Scientist: The target is dynein light chain from Paragonimus: MVTVDIRHTEMEDEMKTAAVDAATHASENFTTEKEMAAYIKSQFDKKFKPVWHCVAGRDFGSYVTHHGGHIIYFYIDDRAFLLFKTG

The starting nanobody, numbered sequentially along its chain, is: QVQLVETGGGLVQTGGSLRLSCKASGRTSSILVMGWFRQAPGKERDFVAKISSYSGPTTYADSVKGRFTISRDNASNMVYLLMNNLKPEDTAVYYCAAISIYRVTLPFTEESAYWGQGTQVTVSS

Predicted complex (target, then binder):
Amino acid sequence: MVTVDIRHTEMEDEMKTAAVDAATHASENFTTEKEMAAYIKSQFDKKFKPVWHCVAGRDFGSYVTHHGGHIIYFYIDDRAFLLFKTG
Amino acid sequence: QVQLVETGGGLVQTGGSLRLSCKASGRTSSILVMGWFRQAPGKERDFVAKISSYSGPTTYADSVKGRFTISRDNASNMVYLLMNNLKPEDTAVYYCAAISIYRVTLPFTEESAYWGQGTQVTVSS
């Protein structure tokens, strides 16, 4: 059973849903957080124009400057994902 | 707030085909996964097939692999189940289901999913 917990976002539903879907796929298909983050960033650069950045992991804090409306921070189970756009 | 309406059920002979349709309405951009379940008389609701909204993978129960095909039309918010080579054991009420990002739980559970009212499929000998 997988749980999704969106902690913070400025995104609309389409972009939120795309982020969760990409992270779910990444969690199912990759074993390292670096690979997961790379996949998610790549998908968003293709779908929503660059430049996106992704951090995946556990027990991290974050504070970033981002393009308005283009940030999401969420968990899939106990793994956190931060996804945001600059430029 | 997602609403689902199934259509396309009916009576068909063994070996026949049917296509079920599910129309989603409401907050459809939040739908992460859609799928089909079925419930035969006196049995629990069983998984049939599911399809992801964005990554695109499909998953099927072993009992329907090679015979059933799930597909999605995002423009119309429709999900389809094409059922070929139907057998009497496929007789059931077929339910469309959806998981929204706001209902959080994967895989599908009754608590986590939005459900349609069901459409009856009857496969005669």

Colleague: All structures and binding outcomes here are computed estimates that experiments would have to confirm.

Scientist: The first trial is Y54T/Y102W/T109S in the binder. What do those residues touch?

Colleague: Y54 in CDR2 lies against target helix residues T17, A18 and D21. In CDR3, Y102 hydrogen-bonds to target D13 and K16, while T109 makes no lasting contact. The mutant ranks far worse, with no reliable placement on the target. Either tyrosine could matter, but their effects are entangled.

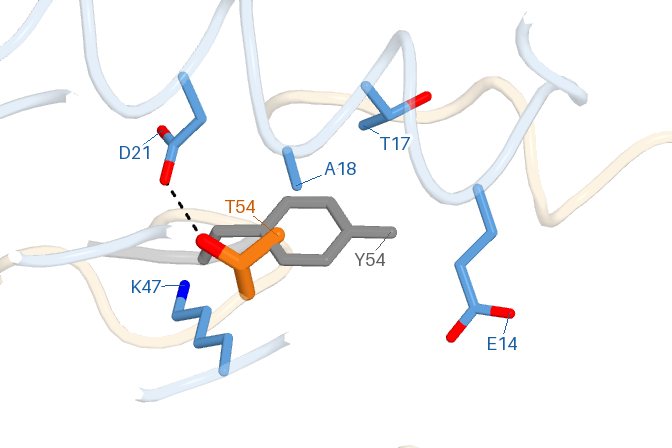
Y54T near target T17, A18 and D21, with the old side chain gray, the new one orange and target residues blue. Dashes in these pictures mark polar contacts in a single prediction; the text goes by what most predictions agree on, which may be fewer bonds.

Scientist: What about I31T/Y54V/S55H?

Colleague: I31 in CDR1 grazes target T17, Y54 covers the helix, and S55 hydrogen-bonds to target D21. This ranks worse, and the binding position is uncertain. Losing the ring or the serine's hydroxyl may loosen CDR2's hold.

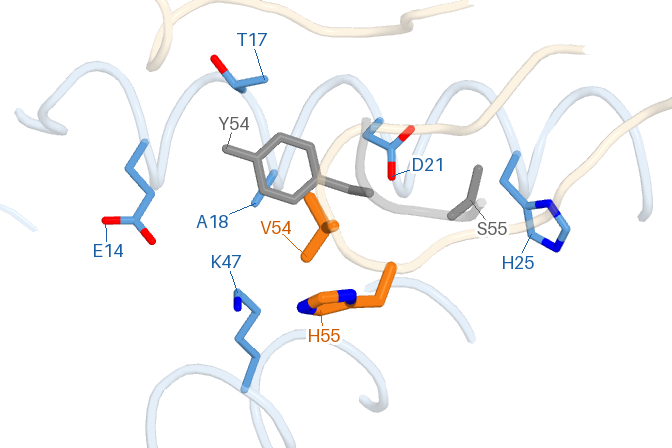
Y54V/S55H near target T17, A18, D21 and H25.

Scientist: And Y102W alone?

Colleague: That removes the tyrosine bonded to target D13 and K16. It ranks far worse, again without a dependable pose. Tryptophan is bulkier and lacks the hydroxyl, so it probably cannot serve both charged partners. This mutation could by itself account for the first trial.

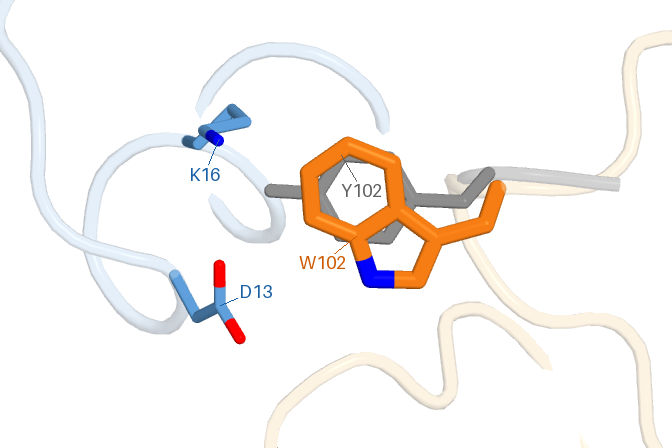
Y102W beside target D13 and K16.

Scientist: How does P57I/L106R do?

Colleague: P57 in CDR2 brushes target H25, and L106 in CDR3 makes a backbone hydrogen bond with target V2. The ranking is about the same, so the starting design remains the baseline. I57 rests on H25, while R106 meets target M1 without that backbone bond. Gains and losses may cancel.

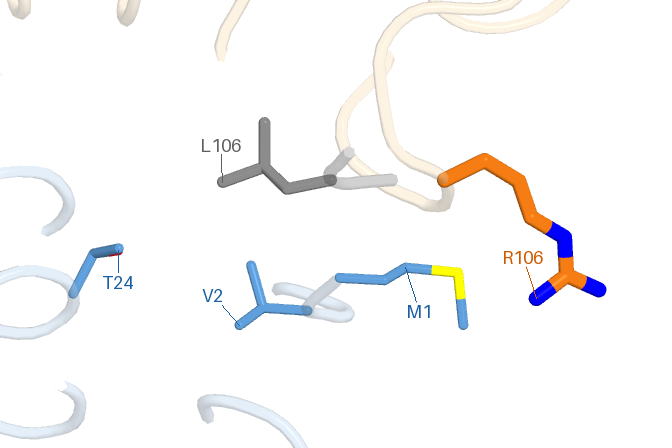
L106R near target M1, V2 and T24.

Scientist: What happens with S52Y/P107D?

Colleague: S52 in CDR2 hydrogen-bonds to target D21, and P107 in CDR3 only skims target M1. The pair ranks better and becomes the baseline. Y52 lies across target D21 and T24 and hydrogen-bonds to E28, while D107 sits against M1. Binder S53 and Y54 also gain backbone bonds to D21. Wider coverage of the helix plausibly helps, though neither mutation is isolated.

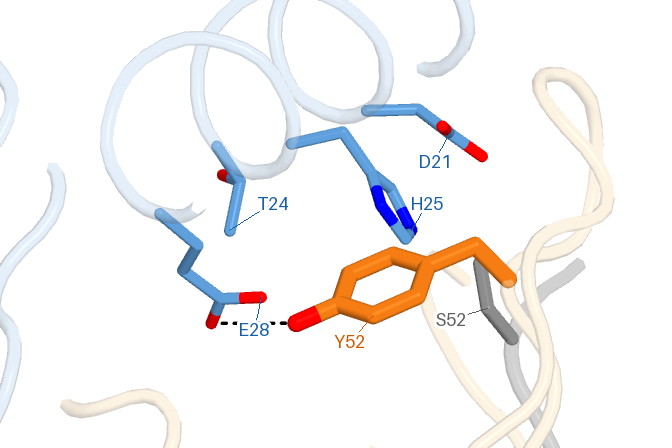
S52Y beside target D21, T24, H25 and E28.

Scientist: From there, S55K/I101Y?

Colleague: S55 bonds to target D21 and touches H25, and I101 in CDR3 nestles against target K16, T17 and V20. The result ranks far worse, with no trustworthy pose. Both replacements are larger, so crowding is a reasonable guess, even though lysine's charge complements D21.

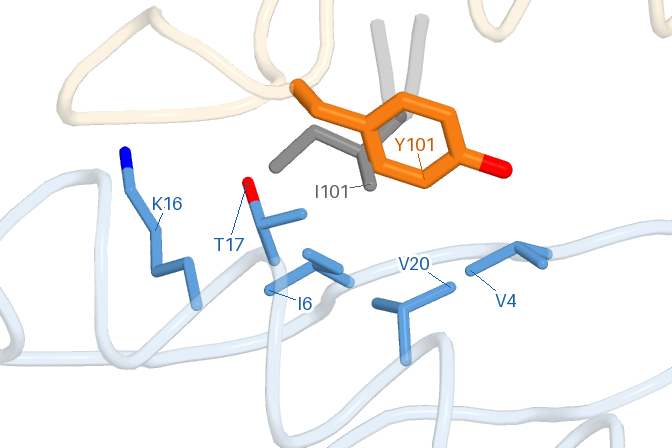
I101Y near target K16, T17 and V20.

Scientist: And V104I?

Colleague: V104 in CDR3 pairs its backbone with target strand residue V4. The ranking hardly moves. I104 only grazes target T3 and V4, so the extra carbon seems to find nothing useful to fill.

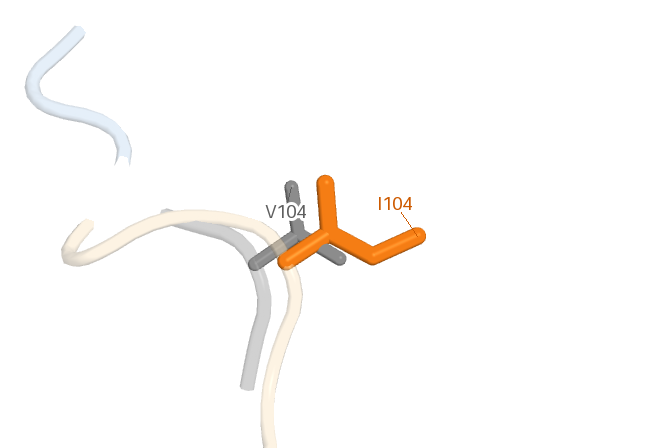
V104I, with no target residue close enough to be drawn.

Scientist: What about S29V/L32R/P57G?

Colleague: In CDR1, S29 touches target D13 and makes a backbone hydrogen bond to T17, and L32 covers target T17, V20 and D21. P57 rests on target H25. This one ranks far worse and cannot be placed with confidence. Putting a charge against nonpolar V20 is one possible cause, but the other mutations could contribute.

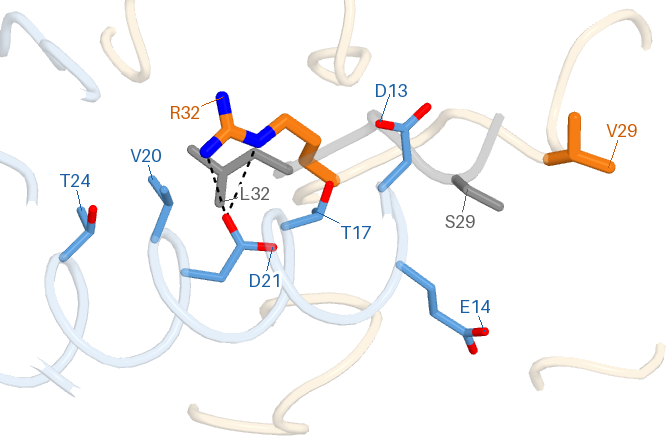
L32R/S29V near target D13, T17, V20 and D21.

Scientist: How does S29L/V104L/L106I compare?

Colleague: S29 meets target D13 and T17. V104 pairs with the backbone of target V4, and L106 with that of V2, while touching both valines. The ranking is essentially unchanged. L29 additionally reaches target E14, and I106 loses contact with V4. All three keep their backbone bonds, which may explain the tolerance.

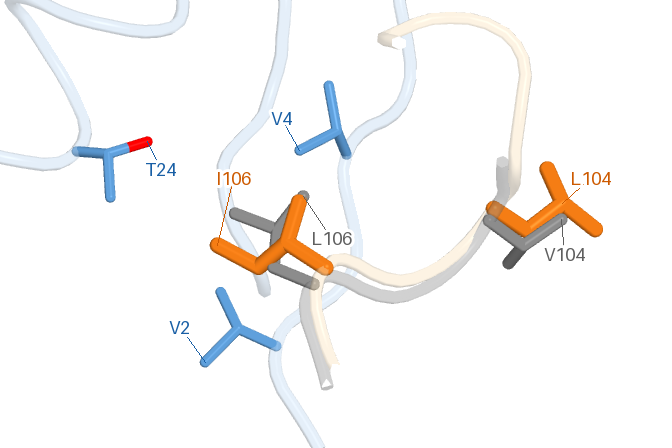
L106I/V104L near target V2, V4 and T24.

Scientist: And L32G/S55G/L106K?

Colleague: L32 covers the helix around target V20, S55 bonds to target D21, and L106 holds target V2 and V4. The mutant ranks worse, and the binder shifts. The glycines make little or no contact, K106 turns up against target E28, and binder R27 loses its salt bridge to target D13. Giving up several anchors together probably lets the binder slide.

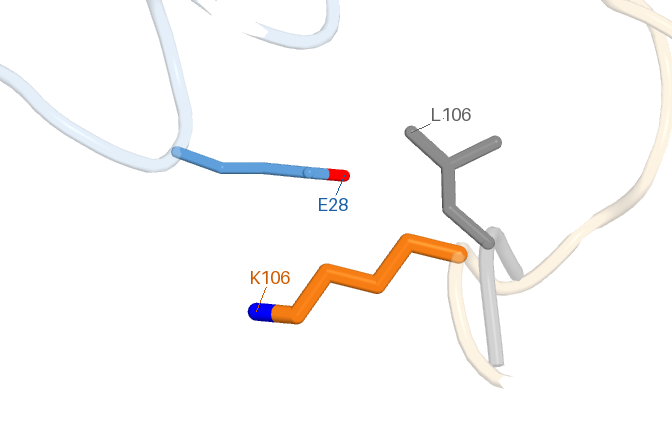
L106K near target E28, with the old binder laid onto the new pose.

Scientist: What does L106I do by itself?

Colleague: L106 touches target V2 and V4 and bonds to V2's backbone. Isoleucine ranks about the same, so the baseline stays. It preserves those contacts, as suits a similarly sized nonpolar residue.

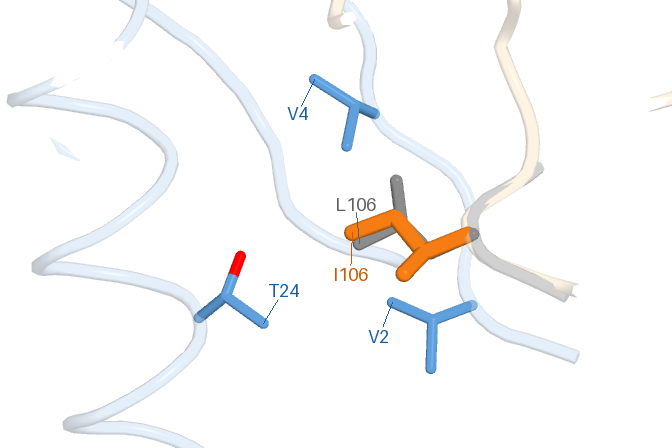
L106I beside target V2, V4 and T24.

Scientist: Next, Y52R/Y54F/V104N?

Colleague: Y52 contacts target D21, T24 and E28. Y54 spans target E14, T17, A18 and D21, with backbone hydrogen bonds to D21 and K47, and V104 pairs with target V4. Together they rank better and form the new baseline. R52 makes salt bridges with D21 and E28, F54 keeps a ring on the helix, and N104 retains the backbone pairing. Binder T105 also gains a bond to target V2's backbone. Matching the acidic patch may help, but the credit cannot be divided.

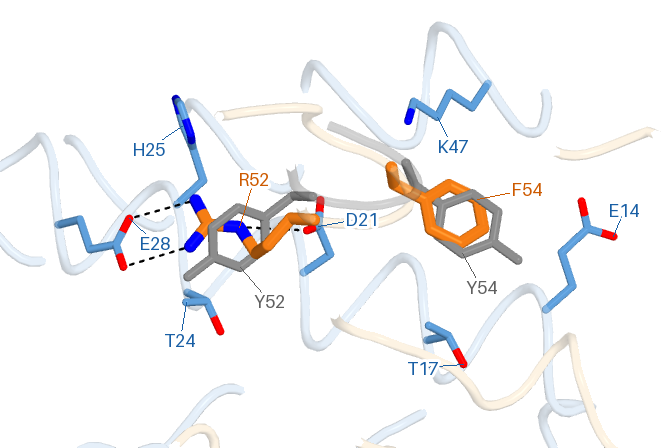
Y54F/Y52R near target T17, D21, T24 and E28.

Scientist: What about L106I on this baseline?

Colleague: Here L106 touches target V2, V4 and T24, with its usual backbone bond. This time the mutation ranks better and is carried forward. I106 keeps only its V2 contacts, while neighboring T105 regains contact with target M1. The contacts don't clearly explain the gain, which appears to depend on the surrounding sequence.

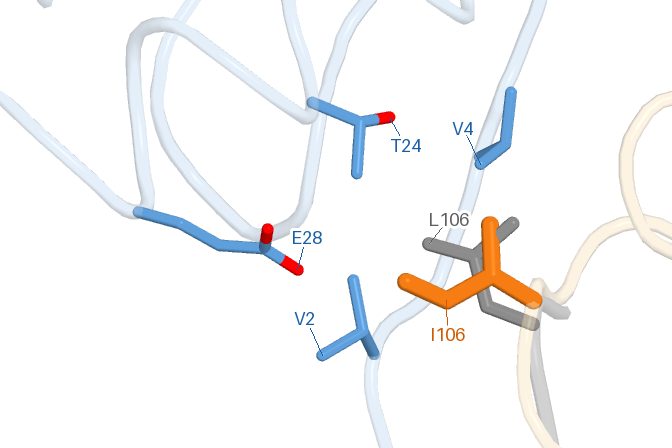
L106I near target V2, V4, T24 and E28.

Scientist: And restoring the tyrosine, F54Y?

Colleague: F54 lies against target A18, D21 and K47. The ranking shows no real change, so phenylalanine stays. Y54 touches the same residues, suggesting that the ring does the work and the hydroxyl is optional.

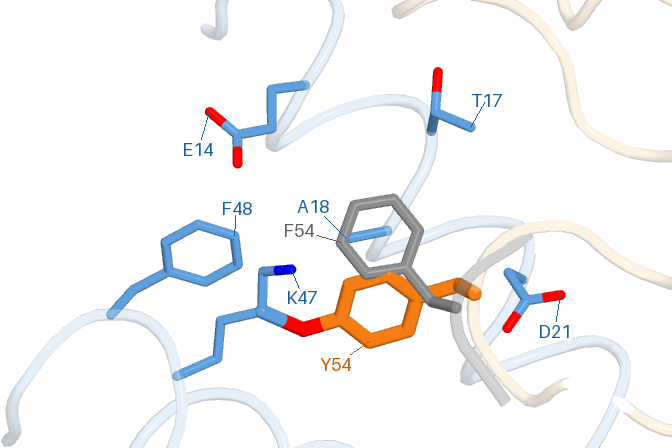
F54Y beside target A18, D21 and K47.

Scientist: What if it is F54Y/D107R?

Colleague: F54 has those same contacts, and D107 touches target M1 and hydrogen-bonds to V2's backbone. That combination ranks worse. Y54 stays on the helix, and R107 meets target M1 and T3. CDR3 gains bonds to target V4, D5 and I6, but binder Y102 loses target D13 and K16. Since F54Y alone is neutral, D107R is the likely cause, perhaps by drawing the loop along the strand and away from the helix.

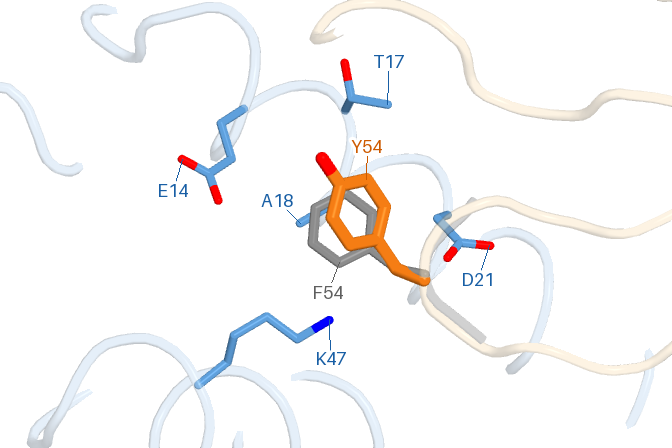
F54Y near target T17, A18 and D21.

Scientist: How about S29L/R52Y/P57G?

Colleague: S29 contacts target D13 and T17, R52 forms salt bridges with target D21 and E28, and P57 grazes target H25. The trio ranks better, giving a new baseline. L29 adds target E14, Y52 lies on D21 and T24, and G57 has no stable contact. Binder S53 and F54 regain backbone bonds to D21, and F54 reaches target A22. A closer fit of CDR2 may outweigh the lost salt bridges, though no mutation is isolated.

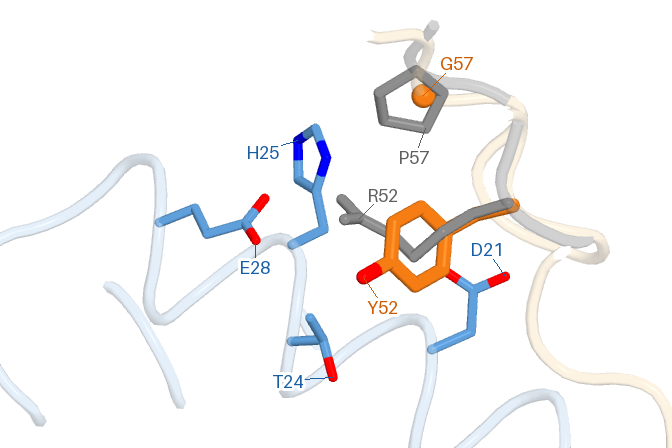
R52Y/P57G near target D21, T24, H25 and E28.

Scientist: And R103T/I106R?

Colleague: R103 in CDR3 brushes target V4, while I106 sits on target V2 and bonds to its backbone. This ranks worse. T103 makes no lasting contact. R106 keeps the backbone bond and reaches target M1, V4 and T24, but binder T105 and D107 lose M1, and D107 loses its bond to V2. The long side chain may displace its neighbors, although an earlier trial containing R106 is neutral and R103T could contribute.

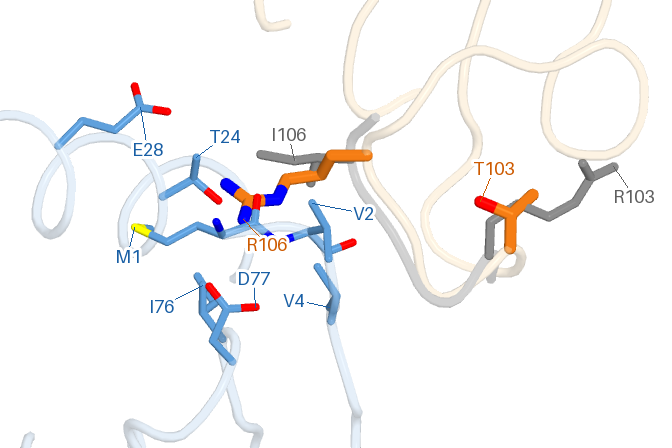
I106R/R103T near target M1, V2, V4 and T24.

Scientist: Which design is best overall?

Colleague: The one carrying S29L/S52Y/Y54F/P57G/V104N/L106I/P107D. It ranks far better than the start, with a confidently predicted interface: QVQLVETGGGLVQTGGSLRLSCKASGRTLSILVMGWFRQAPGKERDFVAKIYSFSGGTTYADSVKGRFTISRDNASNMVYLLMNNLKPEDTAVYYCAAISIYRNTIDFTEESAYWGQGTQVTVSS

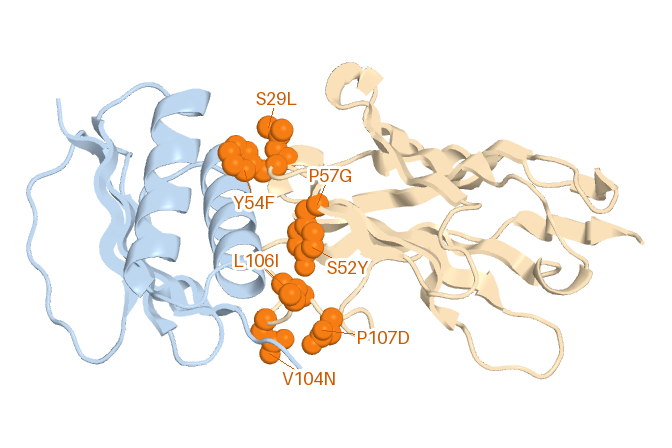
The final complex, target pale blue and binder pale orange, with side chains that differ from the start as orange spheres.

Scientist: So what does this target want from a binder?

Colleague: The predictions favor holding both its helix, from D13 to H25, and its N-terminal segment. At target D13 and K16, they favor binder Y102, with R27 supplying a salt bridge to D13. Binder L32 and I101 provide aliphatic cover around target T17 and V20, and L29 extends to E14.

Around target D21, they favor a small hydroxyl at binder 55, an aromatic ring at 54, and tyrosine at 52, where arginine also fits. Along target M1 to V4, backbone pairing matters: binder 104 tolerates several side chains, while the best design has isoleucine at 106 and aspartate at 107.

The clearest things to avoid are tryptophan at 102 and arginine at 107. Combinations that remove the ring at 54, replace L32 or S55, or enlarge I101 also rank worse, though individual blame is uncertain. Extra contacts do not appear to pay when they cost an existing anchor.